# A minibinder against a probable molybdenum cofactor guanylyltransferase

The binder covers an exposed, leucine-rich helix and the neighboring loops and strand of a probable molybdenum cofactor guanylyltransferase from an Armatimonadota bacterium. Nothing here has been assayed: structures and effects on binding alike are a model's predictions.

Target sequence: MRDVEGVLLAGGASRRMGRDKALIEVDGVPLVRLLAQRLREVCARVTILGRHQIEGCEFLPDRDDFKGPLQALARFEPRQPYVFLLACDIPLFDARLVPYFRQRIGEEQAAVVPLRSGKWQPLCALYRDFAFGELRLLNSLGENRLMPWLDLLDIQTVESAELVAAGFDPKCIASADTPDELRKLVRGYQAER

Starting binder: QRHGPYVITSEARPEYYRKLAQLLEEADRDKAAARAAGDPELEREIEEKFYTKLIELKKEYSV

The target helix presents F130, L137, L138 and L141, with the polar E134 and S140 among them. Nearby lie the E107–E108 loop, W120 and the stretch from D151 to T157. The 63-residue binder meets this surface with a short N-terminal strand, a loop and two helices.

All residues numbered above 100 belong to the target, and the rest to the binder. Each mutant is built on and compared with the current lead, the best design so far.

## The binder's loop and first helix

The first mutant combines Y6L and Y17F. Y6 rests on target L152, while Y17 lies against F130 and E134, hydrogen bonding to the F130 backbone and to E134. The predicted call: worse. The mutant cannot be placed reliably on the target. Lost aromatic packing or a lost hydroxyl may contribute, but the two mutations cannot be separated.

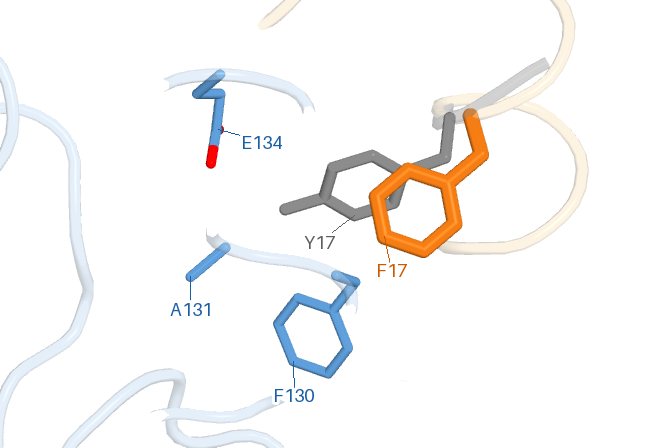
Y17F overlaid on the lead's pose near target F130, A131 and E134, with the old side chain gray, the new one orange and target residues blue. The close-ups each come from a single predicted structure, whose polar contacts are dashed; the text goes by what most predictions agree on, which may be fewer bonds.

Y17L and L20V shrink both that tyrosine and a leucine that covers target G133, E134 and L137. In the model, the pair seems unfavorable to binding. No dependable pose emerges, so there are no new contacts to show which mutation is responsible.

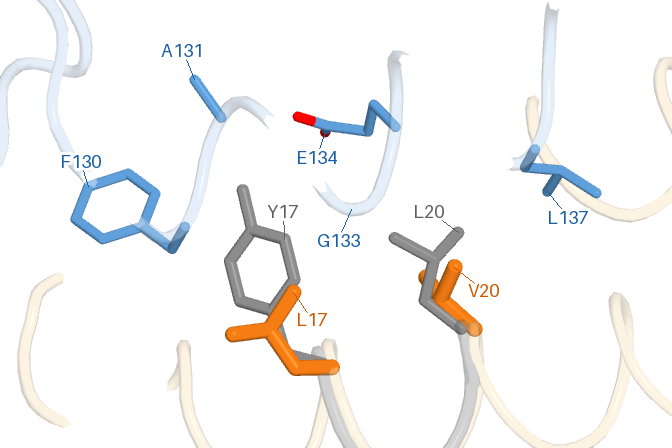
Y17L and L20V overlaid on the lead's pose, with target F130, G133, E134 and L137.

R2K, S10N and R13H come together. R2 grazes target W120, the S10 backbone hydrogen bonds to E108, and R13 bonds to the E107 backbone while lying on F130. The changes seem to hurt predicted binding, and the binding geometry is uncertain. Histidine may be too short to bridge the sites arginine reaches, though R13H is not tested alone.

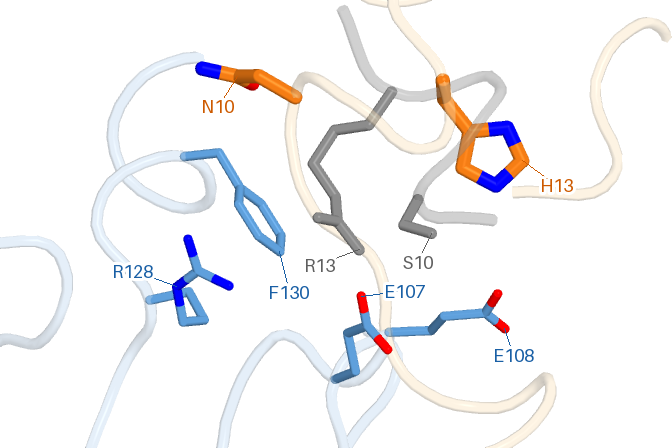
R13H and S10N overlaid on the lead's pose, with target E107, E108, R128 and F130.

## The helical face and its flanks

S10R, L24F and E47D alter residues that meet target E108, L137 and L141, respectively. In silico, they should lower affinity sharply. The model settles on no trustworthy arrangement. A phenyl ring could crowd L137 where leucine fits, but that is only a guess among three simultaneous changes.

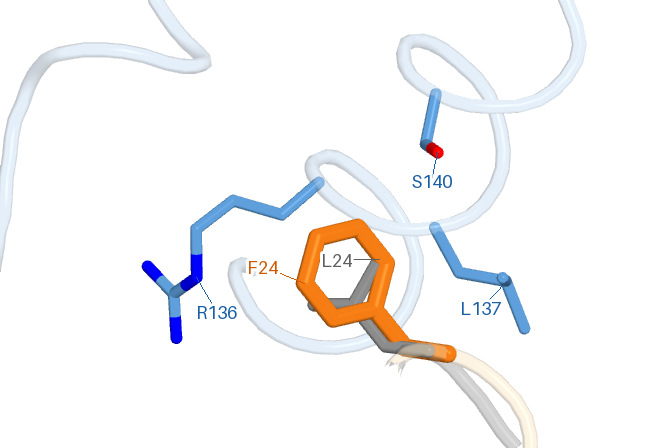
L24F overlaid on the lead's pose, with target R136, L137 and S140.

D28S, K31R and E47K face the end of the target helix, where D28 hydrogen bonds to S140, K31 bonds to its backbone and E47 leans on L141. Computed binding comes out weaker than for the current lead. R31 keeps the backbone bond and lies against S140 and L141, and K47 still meets L141, but S28 hardly reaches S140. T9 also loses its contact with E108, and L54 with L138, suggesting that the binder sits less snugly overall.

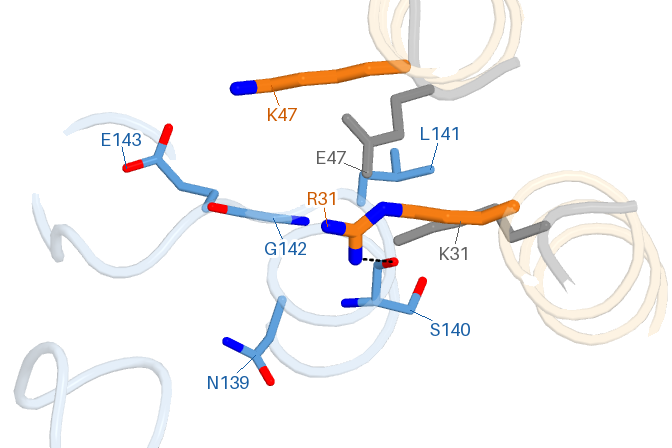
K31R and E47K beside target S140, L141 and E143.

R2M replaces the arginine that brushes target W120, and Y16F removes the hydroxyl from a tyrosine that touches and hydrogen bonds to E134. Following these mutations, the target is expected to be bound far worse than by the current lead. No reliable pose is found. Phenylalanine cannot donate the hydrogen bond to E134, a plausible cost, although R2M may share the blame.

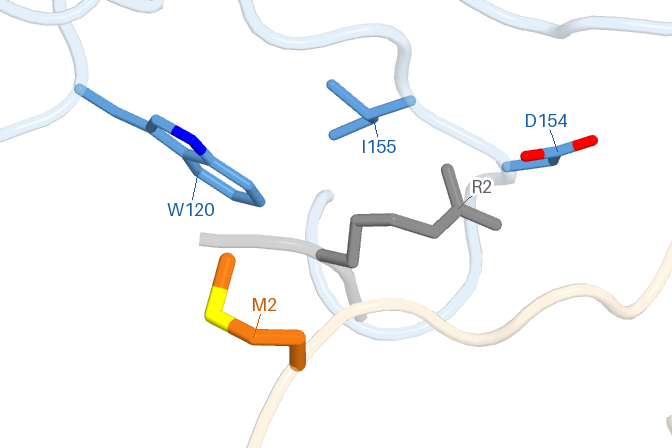
R2M beside target W120, D154 and I155.

The next mutant carries G4A, D28E and K53L. G4 skims target D151, D28 hydrogen bonds to S140, and K53 has no stable target contact. The predicted call: far better, and all three enter the current lead. Neither A4 nor L53 holds a contact and E28 only brushes S140, although R2 now settles onto W120. These contacts do little to explain so large a gain. Alanine may stiffen the loop, and glutamate generally suits a helix better than aspartate.

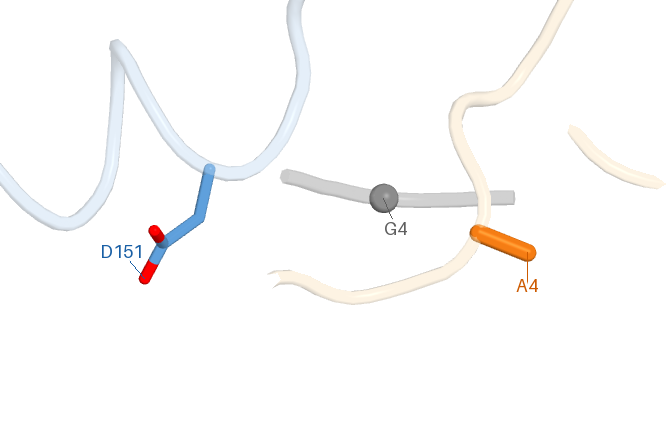
G4A beside target D151.

A27V enlarges a residue just within reach of target L137, S140 and L141, while F50G removes a ring that rests on L141. Placed in the current lead, the pair seems favorable to modelled binding, and both are kept. V27 presses against S140 and L141, while G50 scarcely meets L141. Y16 also regains packing against E134, and L20 against L137. Moving bulk from helix 2 to helix 1 may seat the first helix more closely.

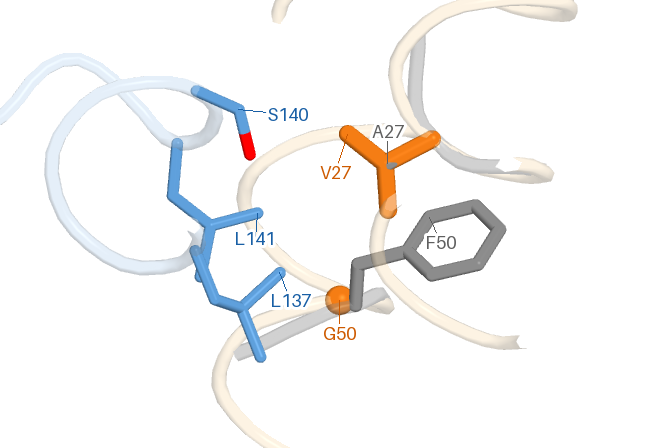
A27V and F50G with target L137, S140 and L141.

## The middle of the target helix

Y16W and L20K replace the tyrosine bonded to target E134 and the leucine lying over G133, E134 and L137. The changes seem to hurt predicted binding badly, and the mutant has no well-defined placement. A bulkier ring may fit poorly beside E134, and lysine probably pays a price for bringing charge into a sheltered spot next to L137.

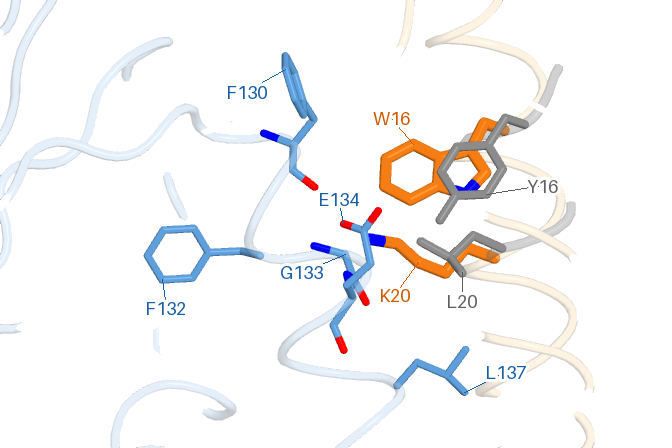
L20K and Y16W overlaid on the lead's pose, with target F130, G133, E134 and L137.

L20P changes the same leucine, and K58S removes a lysine that forms a salt bridge with target E134, touches L152 and bonds to its backbone. In silico, the pair should greatly lower affinity. With no credible pose, the explanation rests on general chemistry: proline tends to break a helix, and serine lacks lysine's reach and charge.

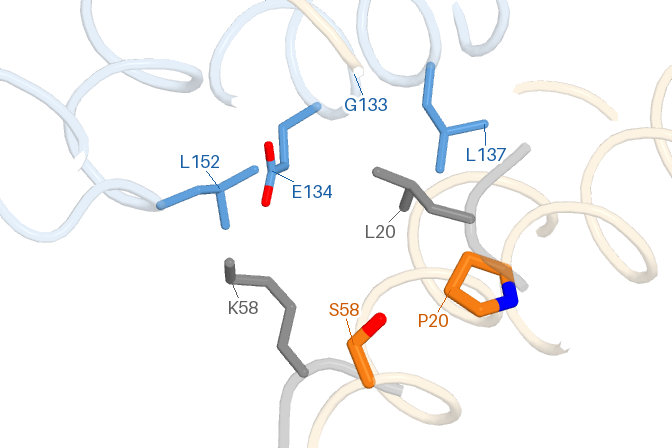
K58S and L20P overlaid on the lead's pose, with target G133, E134, L137 and L152.

I8L alters a loop residue that now rests on target F130, and L20V again shortens the leucine over G133, E134 and L137. Predicted binding comes out stronger than for the current lead, so both are carried forward. L8 only grazes E108, and V20 keeps just L137. R13 loses a salt bridge to E108 and K58 its packing against L152, but the Q1 backbone gains hydrogen bonds to Q156 and T157. This strand pairing may outweigh the losses. L20V appeared earlier in a losing mutant, so its partner mutation or the surrounding design evidently matters.

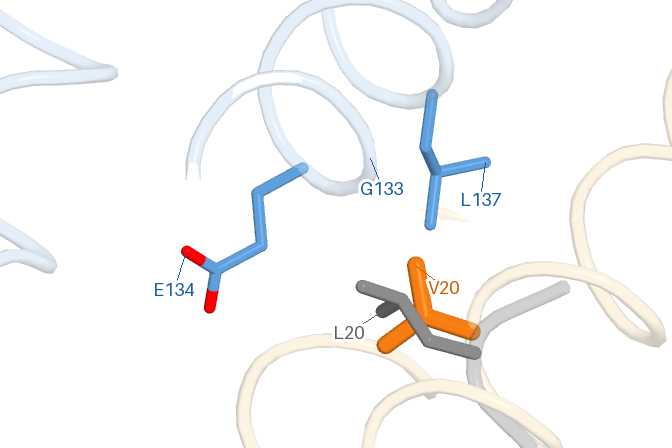
L20V with target G133, E134 and L137.

## The edges of the interface

S10A removes the hydroxyl of a serine that hydrogen bonds to target E108, and Y51N replaces a ring spanning L138 and L141. The target is expected to be bound about as well as by the current lead, which stays in place. A10 retains the backbone bond and packing with E108, and N51 still meets L141. The serine hydroxyl and the ring's contact with L138 appear dispensable here.

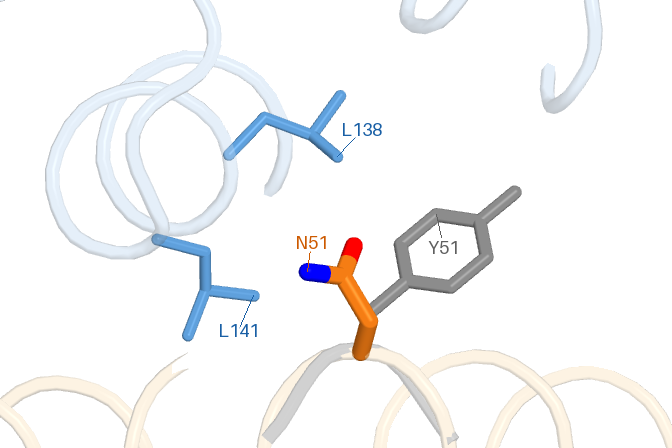
Y51N with target L138 and L141.

Q1N, L8M and E47G are spread across the site. Q1 bonds through its backbone to target Q156 and T157, L8 skims E108, and E47 lies on L141. The predicted call: no real difference, and none is kept. N1 preserves the backbone bonds, touches T157 and adds a hydrogen bond to E162, while M8 and G47 make only glancing contact. The strand pairing probably survives because it relies on main-chain atoms.

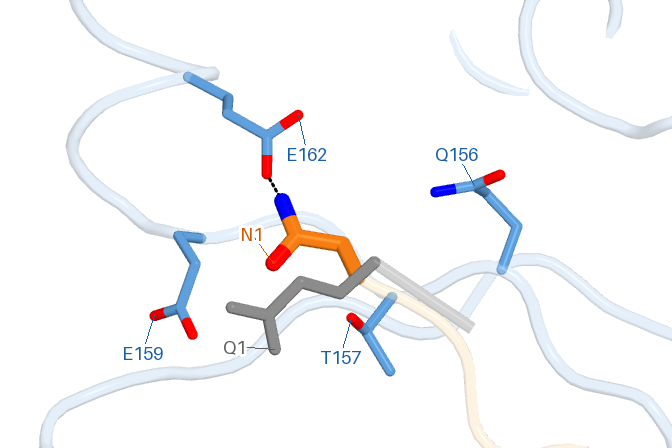
Q1N with target Q156, T157, E159 and E162.

## Around target F130, E134 and L141

A4G restores glycine at a position that brushes target L153 and D154. It comes with Y17D, which removes the ring lying on F130 and hydrogen bonding to E134. In the model, the pair seems inconsequential for binding, and the current lead stands. G4 has no lasting contact and D17 hardly reaches F130. R13 is no longer close to the like-charged R128, which may offset the lost packing.

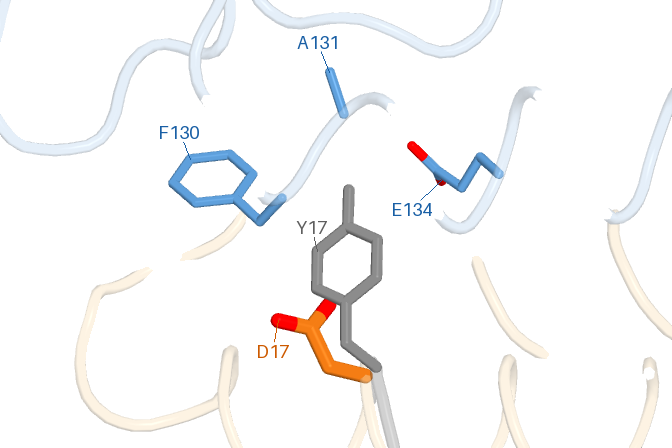
Y17D with target F130, A131 and E134.

L8H and E47Y replace the leucine that skims target E108 and the glutamate resting on L141. The changes seem to hurt computed binding. H8 makes no steady contact, and Y47 still lies on L141. R13 gains packing and a salt bridge with E108, and K31 a hydrogen bond to S140, but Q1 loses its backbone bonds to Q156 and T157. The loosened strand probably costs more than the new contacts return.

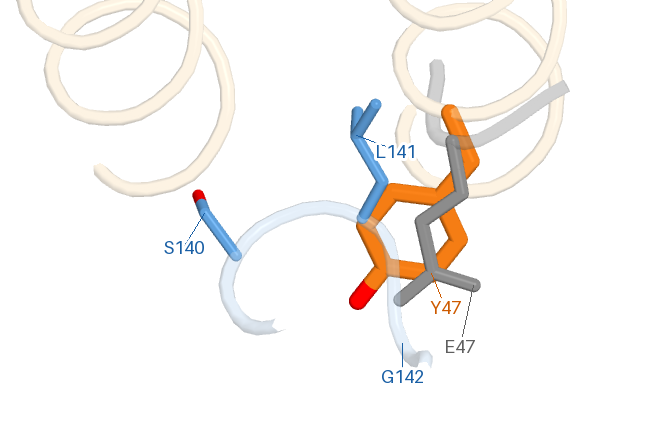
E47Y with target S140, L141 and G142.

Y6I and Y16R replace the tyrosines that meet target L152 and E134, respectively. In silico, they should lower affinity steeply. R16 forms a salt bridge with E134 and bonds to the L152 backbone, and K58 regains its packing against L152. However, I6 loses hold of the target, the binder shifts, and the Q1 backbone bonds disappear. An attractive charge pair apparently cannot make up for the disturbed fit.

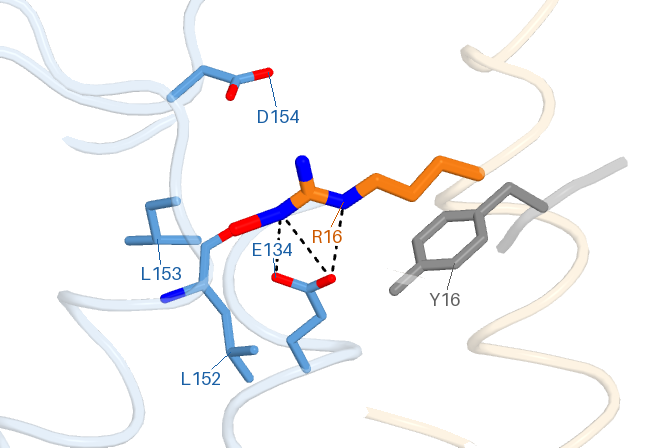
Y16R with target E134, L152, L153 and D154.

Y17D returns, this time with V27A, removing the ring on target F130 and E134 and trimming the valine on S140 and L141. Predicted binding comes out about equal to that of the current lead, which is retained. D17 and A27 touch the target only lightly. P5 now rests on L152 and R13 again moves clear of R128, which may compensate.

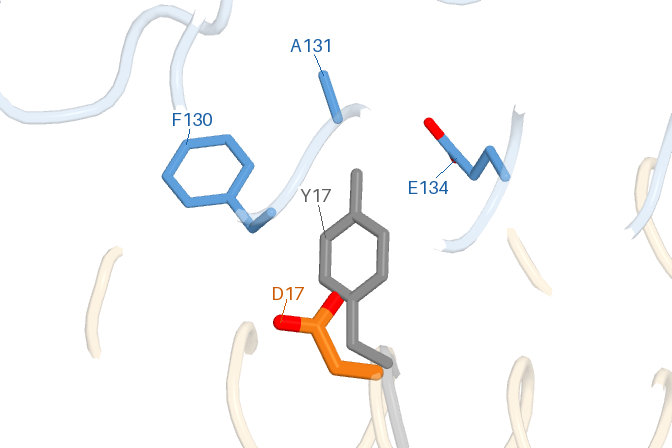
Y17D beside target F130, A131 and E134.

## The interface as a whole

The best design carries G4A, I8L, L20V, A27V, D28E, F50G and K53L. It is predicted to bind far better than the starting binder, and its interface is modelled with confidence.

Final binder: QRHAPYVLTSEARPEYYRKVAQLLEEVERDKAAARAAGDPELEREIEEKGYTLLIELKKEYSV

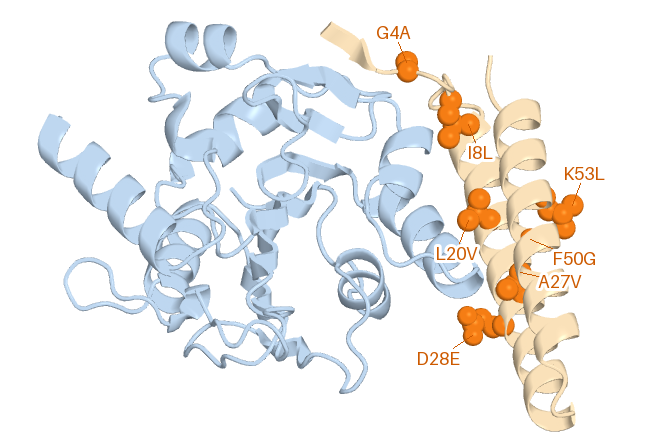
The final complex, with the target pale blue, the binder pale orange and side chains that differ from the start shown as orange spheres.

The predictions favor a largely nonpolar face over target L137, L138 and L141, supplied by binder V20, L23, L24, V27, Y51 and L54. Position 20 suits a modest aliphatic side chain, and position 50 needs no ring when valine occupies 27. Polar groups border this face: Y16 and K58 offer E134 a hydroxyl and a positive charge, R13 reaches the E107 backbone, and E28 and K31 hydrogen bond to S140 in the final model.

They also favor an N-terminal strand paired with the target, through the backbone of Q1 with T157 and of H3 with I155, supported by R2 pairing with D154 and the Y6 ring on L152. The Q1 bonds appear in one improved mutant and vanish in two poorer ones. In the final background, smaller side chains at positions 10, 17, 27, 47 and 51 are tolerated in the combinations tried.

The predictions argue against lysine or proline at 20, a bulky ring at 24, shortening R13 or K58, replacing Y6 or Y16, and gaining a salt bridge at the expense of strand pairing. Every mutant carries several mutations, so each of these cautions is an inference from combined changes.